Nanobody mutations against a Shewanella YhcH/YjgK/YiaL family protein

The site on this Shewanella YhcH/YjgK/YiaL family protein posed a mixed chemical problem. Hydrophobic side chains lay among acidic ones and exposed backbone groups, so a binder had to cover greasy surface without depriving the polar atoms of partners. The structures and binding effects described here came from a predictive model and were plausible estimates, not measurements.

Target sequence: MILDSLANRHLYSNLHPRLKLALEFVATTDFSQLAKGVHKVDGDKLLAIINEYETKPQDQEMFEVHRRYADVQYVISGHEEFGYLPFHGQDADIAYDSERDFAKFDYEKHQHQAGFMPLNPGVFAIFFPGDMHMAATLDTPVAVRKVVMKVQLED

Starting nanobody, 125 residues: DVQLVESGGGLVQPGGSLRLSCAASGRTSILLTMGWFRQAPGKEREFVVAITLNGRTNDAVSLEGRFTISRDNAKNTVYLQINSLRPEDTAVYYCASFVGLSIKRSPEPSLYSYWGQGTLVTVSS

A model of the two together, with the target as the first chain:
């Protein structure tokens, strides 16, 4: 997992060519010109997903992992918190869904091993395949507009 | 990777017209915003025009609408039409692109990750 200022994105450019493209897309795009939904930036290998929602308390969300895609998450407007913990082969409560690319884990079982951090405009988070994470949380509902870049790391 | 190759530069007389081309090759699906910049001898590189994949354009106000950009996505080519050429238009003209979609920030050269080698336009009196 990476959490940093978008201004520091160049520190991560050598991790993978598609992560570089994802960070540059986030840094250089006027998101007022993109509708809610899925946008292909480089076929299925690099997607920009524009989500609009209200945040929910942590105990109303689940942790998840991905296997095919890394996430680059960036809040366009509003603010939220995300949870993270290392994946060590914990048993999923919802088995891996290859169509949606996730497995899910109950909050109550894992909350004590997780750190929760703010995700505000100007900051990005990267969740690699196998990072256990929970997004879109706050005790008080906040309207959020967020881009999630889906980044395929394997060819 | 991406390669941008300009063509169509040359010597023209004042009041004339010229059309520059920029052919893109390689990973062209990521060329979401494309633009033209120019650099005269001894001057800084300056913005001319830009176009996004969805056809929005921006042009430098100081150029008085004499510069028009168009885009052929099927050929992965952008064009720069230059009309009413003046001696001060003498410069190397560069095609450039970045992966983001932003017409408002298109004048910012630091956003552009891909640059052509340039084509020289000379306007003689």
């Amino acid at each position: 997992m990476i959490l940093d200022s978008l201004a520091n994105r160049h520190l991560y450019s050598n991790l993978h060519p598609r992560l570089k493209l994802a960070l540059e897309f986030v840094a250089t795009t006027d998101f007022s010109q993109l509708a809610k939904g899925v946008h292909k930036v480089d076929g299925d290998k690099l997607l920009a997903i524009i989500n609009e929602y209200e945040t929910k308390p942590q105990d109303q969300e689940m942790f998840e992992v991905h296997r095919r895609y890394a996430d680059v998450q960036y809040v366009i407007s509003g603010h939220e918190e995300f949870g993270y913990l290392p994946f060590h082969g914990q048993d999923a409560d919802i088995a891996y869904d290859s169509e949606r690319d996730f497995a899910k884990f109950d909050y109550e079982k894992h909350q004590h091993q997780a750190g929760f951090m703010p995700l505000n405009p100007g900051v990005f988070a990267i969740f690699f395949p196998g990072d256990m994470h929970m997004a879109a949380t706050l005790d008080t509902p906040v309207a959020v507009r967020k881009v999630v870049m889906k980044v395929q790391l394997e060819d | 990777d991406v390669q941008l190759v300009e063509s169509g530069g040359g010597l023209v007389q004042p009041g004339g017209s010229l059309r520059l081309s920029c052919a893109a090759s390689g990973r062209t699906s990521i060329l979401l915003t494309m633009g033209w910049f120019r650099q005269a001898p001894g001057k800084e590189r300056e913005f001319v025009v830009a176009i996004t994949l969805n056809g929005r354009t921006n042009d430098a106000v100081s150029l008085e609408g004499r510069f028009t950009i168009s885009r052929d996505n099927a050929k992965n080519t952008v064009y720069l039409q230059i009309n009413s050429l003046r001696p001060e238009d003498t410069a190397v003209y560069y095609c450039a692109s970045f992966v983001g979609l932003s017409i408002k920030r298109s004048p910012e050269p630091s956003l552009y990750s891909y640059w052509g080698q340039g084509t020289l336009v000379t306007v003689s009196s």

Numbering ran sequentially along each chain, not by an antibody scheme. Each round mutated the best binder so far, called the reference, and mutations were kept only if they improved on it.

Round 1 changed S to D at position 29 in CDR1 and K to E at position 104 in CDR3. S29 had hydrogen-bonded to target D42, and K104 had formed a salt bridge with target D30. Together the mutations greatly decreased predicted affinity. No reliable complex emerged, plausibly because both put an acid opposite an acid.

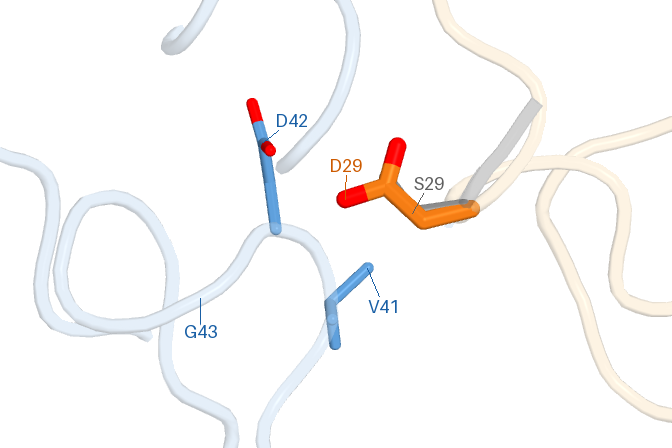
S to D at position 29 near target V41, D42 and G43, with the old side chain gray, the new one orange and target residues blue. Only one of the repeated predictions is pictured each time, with dashes for its possible hydrogen bonds; a bond that most other predictions lack is treated as absent in the text.

Round 2 changed R to K at position 105, where the arginine had hydrogen-bonded to the backbone of target A27. This had essentially no effect on predicted binding and was not kept. Lysine made the same bond, suggesting that either donor served.

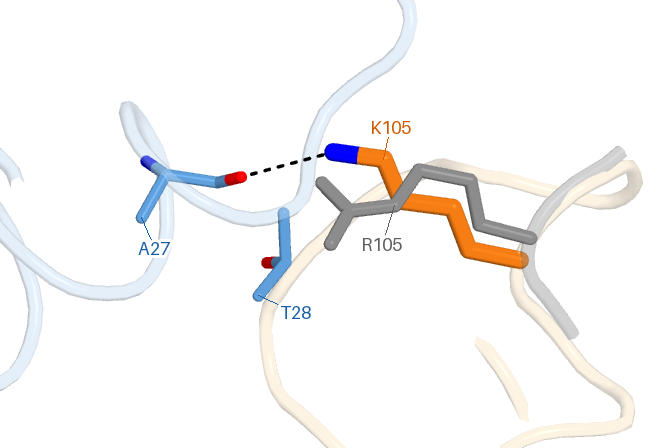
R to K at position 105, beside target A27 and T28.

Round 3 changed I to P at position 30 and G to N at position 100. I30 had rested against target L21 and D42, while the G100 backbone had hydrogen-bonded to target T28. The pair was a heavy loser for predicted binding. The model could not place it confidently, and either mutation might have distorted its loop.

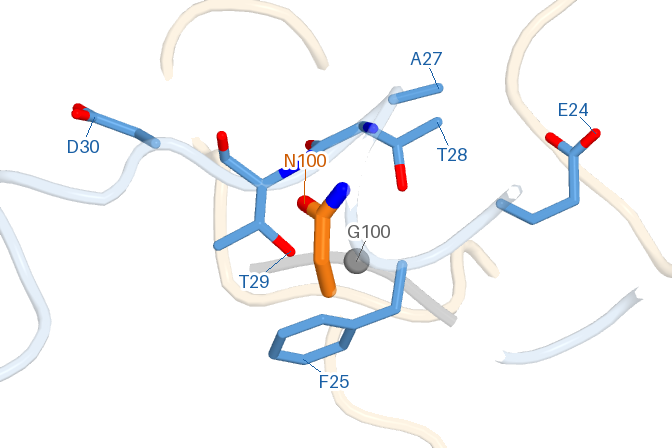
G to N at position 100, overlaid on the reference pose near target F25 and T28.

Round 4 changed I to L at position 30 alone, at the same contact with target L21 and D42. This sequence was predicted to bind more loosely, with no dependable pose. Since the two residues are isomers, side-chain shape probably mattered here.

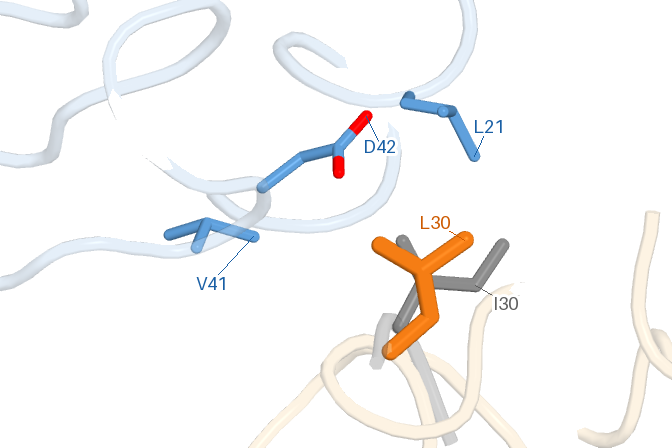
I to L at position 30, with target L21, V41 and D42.

Round 5 changed G to L at position 100, the backbone partner of target T28. The variant was predicted to associate far less readily than the reference. Its placement was uncertain, but the close backbone approach may have left no room for a side chain.

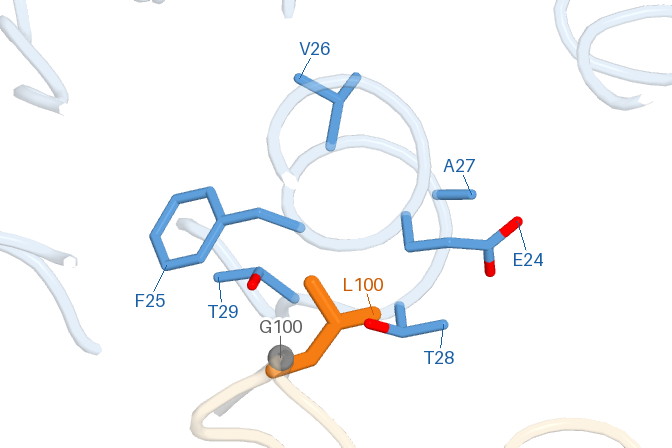
G to L at position 100, overlaid on the reference pose along target E24 through T29.

Round 6 changed L to I at position 32 in CDR1 and R to K at position 56 in CDR2. L32 had leaned on target F25, and R56 had both touched and hydrogen-bonded to target Q33. The mutations increased predicted affinity, and both entered the reference. I32 only grazed target V41, K56 touched Q33 without the hydrogen bond, and binder L101 gained contact with Q33. The loops may have settled more favorably, though neither mutation could be credited alone.

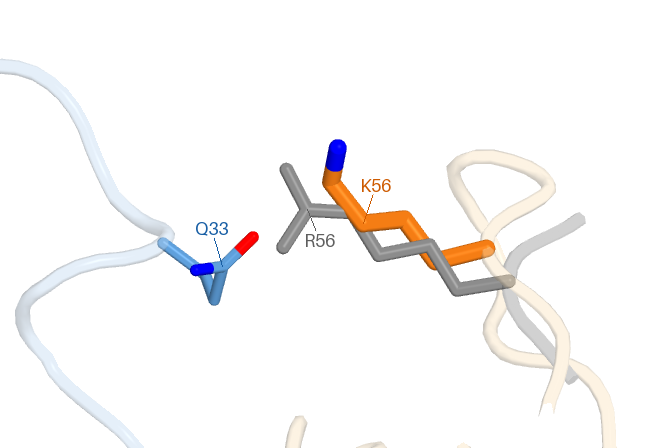
R to K at position 56, beside target Q33.

Round 7 changed S to F at position 29 and I to Y at position 30. Both old residues had contacted target D42, and I30 had also met target L21. The pair severely weakened predicted binding and gave no trustworthy pose. Two aromatic rings probably crowded this patch, and phenylalanine could not replace the serine's hydrogen bond.

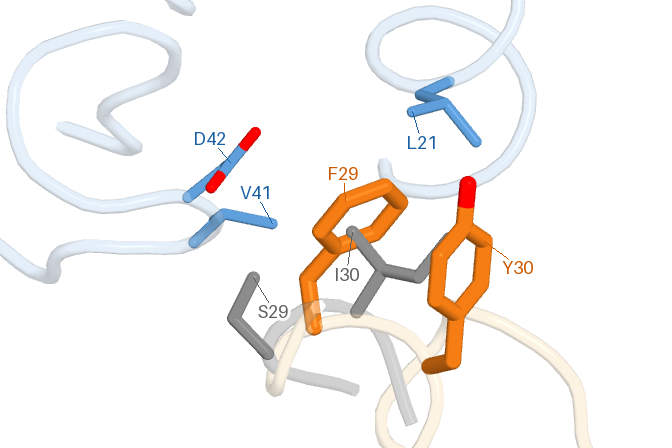
S to F at position 29 and I to Y at position 30, near target L21, V41 and D42.

Round 8 changed N to L at position 54, a CDR2 residue that had only brushed target Q33. In the predictions it lost by a wide margin, with no settled complex. So faint a contact did not explain the loss, although the asparagine might have supported the loop's shape.

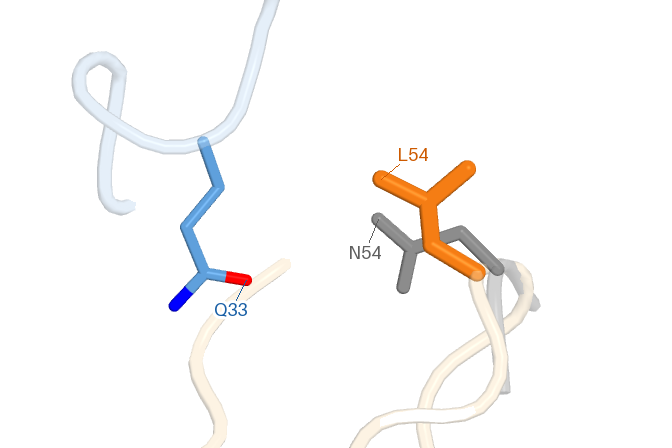
N to L at position 54, beside target Q33.

Round 9 changed G to T at position 100 and L to Q at position 101. The old pair had made backbone hydrogen bonds to target T28, T29 and D30, with the leucine lying against target Q33 and L34. The sequence was predicted to bind much more loosely and could not be reliably positioned. Added bulk at 100 or lost hydrophobic packing at 101 could have been responsible.

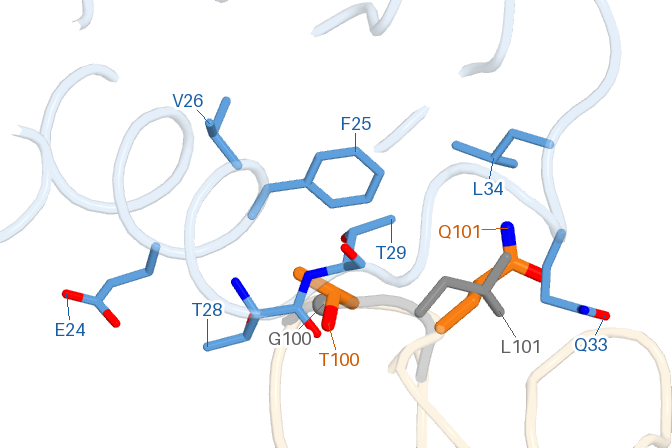
G to T at position 100 and L to Q at position 101, overlaid on the reference pose near target T28, Q33 and L34.

Round 10 changed S to N at position 102, where the serine had made only glancing contact with target T28 and D30. The variant was predicted to associate more readily and became the reference. N102 hydrogen-bonded to the backbone of T28 and rested against D30. Its longer amide side chain apparently reached a partner that the short hydroxyl could not.

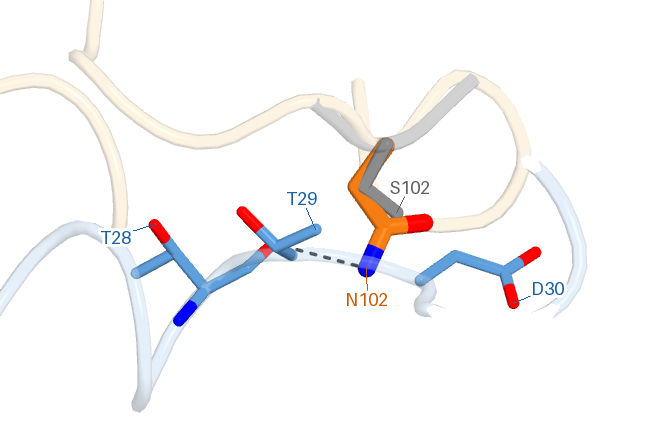
S to N at position 102, with target T28, T29 and D30.

Round 11 changed V to L at position 99, which had nestled against target L21, E24 and F25. The mutation sharply decreased computed affinity, leaving no credible pose. The space against this helix seemed to suit a compact, beta-branched residue better than a longer one.

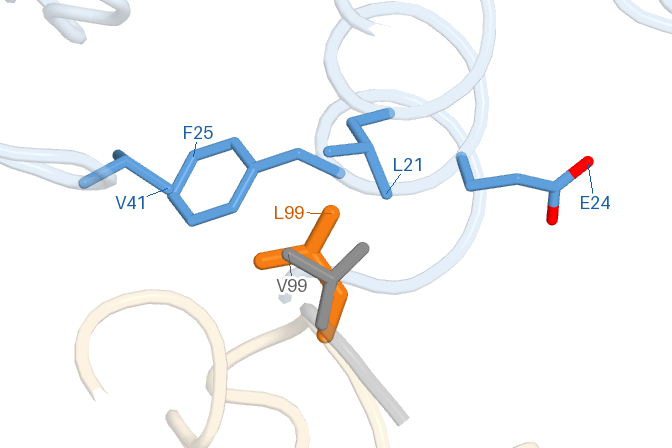
V to L at position 99, among target L21, E24, F25 and V41.

Round 12 changed V to F at position 99 and G to S at position 100, residues that had met the target helix from L21 to T28. This greatly weakened predicted binding, and the complex was unresolved. Both mutations added bulk, so crowding was a likely cause.

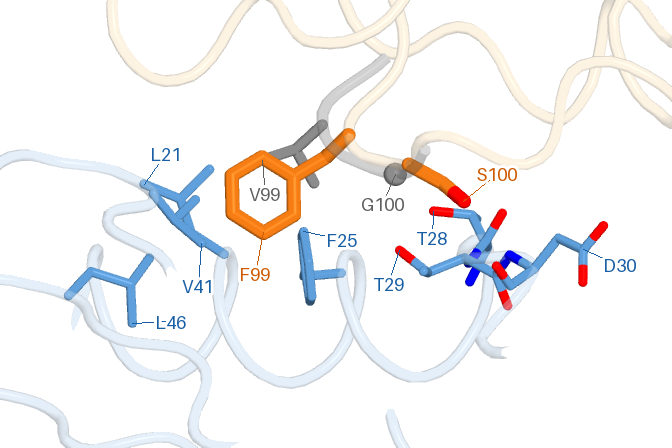
V to F at position 99 and G to S at position 100, overlaid on the reference pose near target L21, F25 and T28.

Round 13 changed R to Y at position 27 and L to K at position 101. Binder R27 had formed a salt bridge with target D42 while sitting near the like charge of target R18, and L101 had covered target Q33 and L34. The pair was a major loser for modelled binding and had no convincing pose. Any relief of repulsion was presumably outweighed by losing the salt bridge, putting a charge on a hydrophobic contact, or both.

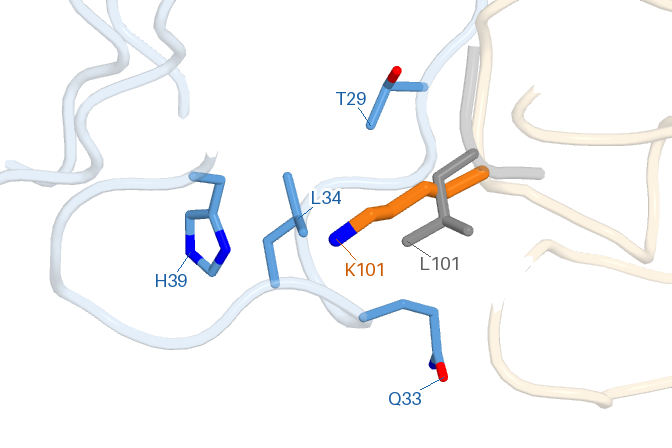
L to K at position 101, overlaid on the reference pose near target T29, Q33, L34 and H39.

Round 14 changed L to N at position 53 and G to D at position 55, neither of which had touched the target consistently. The sequence was predicted to bind more tightly, and both mutations were carried forward. The new residues made no lasting contact either, but binder I32 now lay against target F25. An indirect effect of CDR2 on neighboring CDR1 was possible, though the contacts did not establish it.

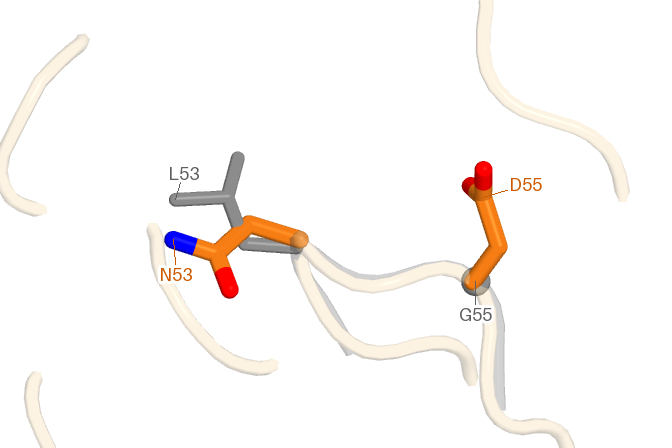
L to N at position 53 and G to D at position 55, with no target residue close enough to draw.

Round 15 changed N to L at position 58, another CDR2 residue without a stable target contact. The variant was predicted to associate about as readily as the reference, which stayed in place. Leucine also remained clear of the target, which probably explained the tolerance.

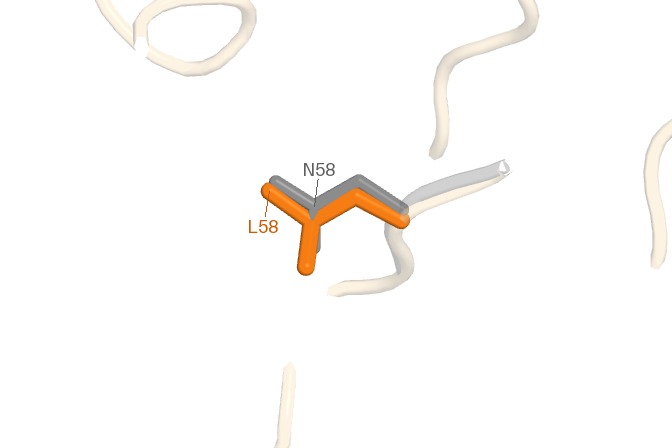
N to L at position 58, with no target residue in drawing range.

Round 16 changed F to Q at position 98 and L to H at position 101. F98 had pressed against target T28, and L101 against target Q33 and L34. The mutations decreased expected affinity by a large amount. No firm pose was found, perhaps because more polar side chains replaced hydrophobic ones on both sides of binder G100.

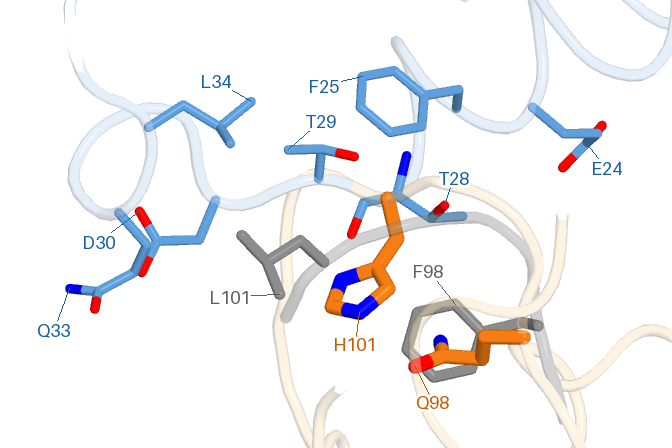
F to Q at position 98 and L to H at position 101, overlaid on the reference pose near target T28, Q33 and L34.

Round 17 changed S to G at position 29 and G to R at position 100, the hydrogen-bond partners of target D42 and T28 respectively. This drastically weakened predicted binding and left the binder's placement in doubt. Arginine probably did not fit, although the missing serine hydroxyl could also have contributed.

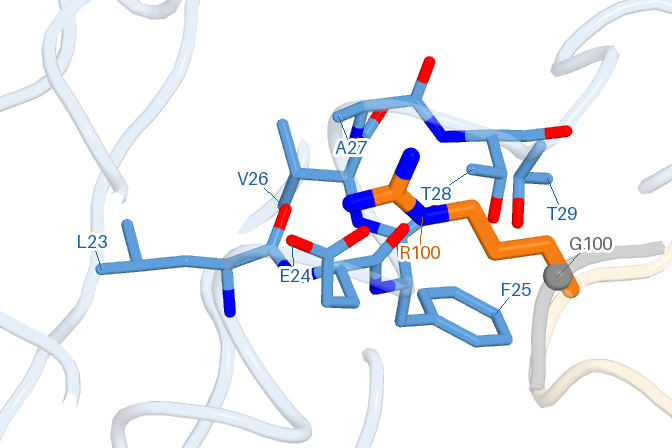
G to R at position 100, overlaid on the reference pose along target L23 through T29.

Round 18 changed G to L at position 100 and N to R at position 102. Both old residues had hydrogen-bonded to target T28, and N102 had also touched target D30. The pair lost heavily in predicted binding, with no reliable complex. Leucine at 100 had been very damaging alone in round 5, so little could be concluded about the arginine.

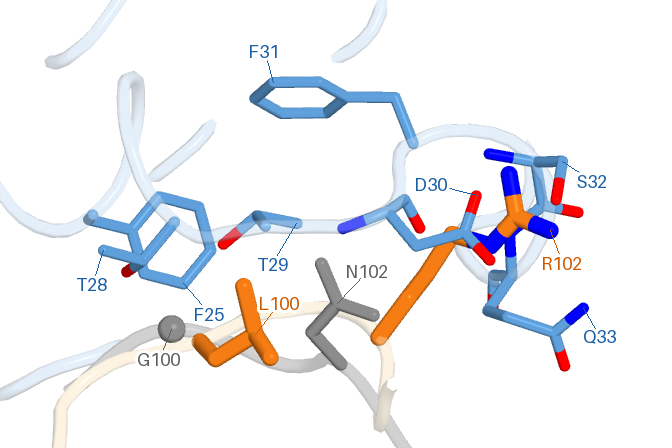
G to L at position 100 and N to R at position 102, overlaid on the reference pose near target F25, T28 and D30.

The best design was the reference from round 14, which had a confidently modelled interface and far better predicted binding than the start. It carried L to I at position 32, L to N at position 53, G to D at position 55, R to K at position 56 and S to N at position 102.

Final sequence: DVQLVESGGGLVQPGGSLRLSCAASGRTSILITMGWFRQAPGKEREFVVAITNNDKTNDAVSLEGRFTISRDNAKNTVYLQINSLRPEDTAVYYCASFVGLNIKRSPEPSLYSYWGQGTLVTVSS

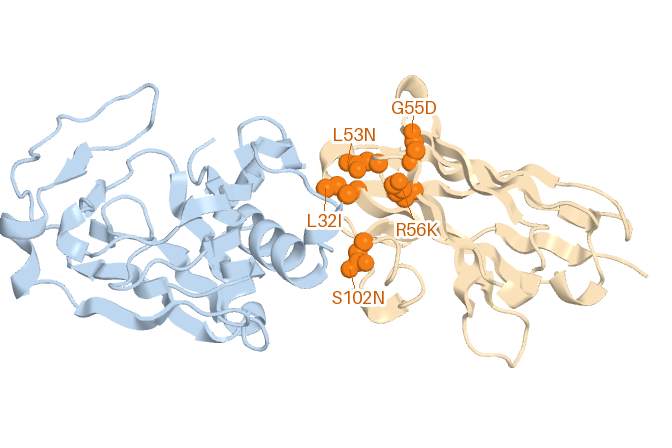
The whole final complex, with the target pale blue, the binder pale orange and side chains that differ from the start as orange spheres.

The predictions favored a binder whose CDR3 lay close along the target helix and the loop after it. That stretch used hydrophobic F98 against target T28, compact V99 against target L21, E24 and F25, and L101 against target Q33 and L34. The backbones of binder G100 and L101 bonded to target T28 through D30, and asparagine at 102 added a bond that serine had not made. In CDR1, basic R27 and the small donor S29 paired with target D42, while isoleucines at 30 and 32 covered target L21 and F25. Polar residues at binder positions 53 and 55 were favored as a pair, apparently indirectly.

The predictions argued against replacing binder G100, since every variant that did so fared far worse, and against leucine at 30, 54 or 99. They also disfavored acids facing target D30 and D42, aromatic rings at binder positions 29 and 30, and polar replacements at 98 and 101, although those lessons rested on paired mutations. Overall, the modelled target preferred snug hydrophobic side chains and polar partners for its acids and backbone, with no added bulk at binder positions 99 and 100.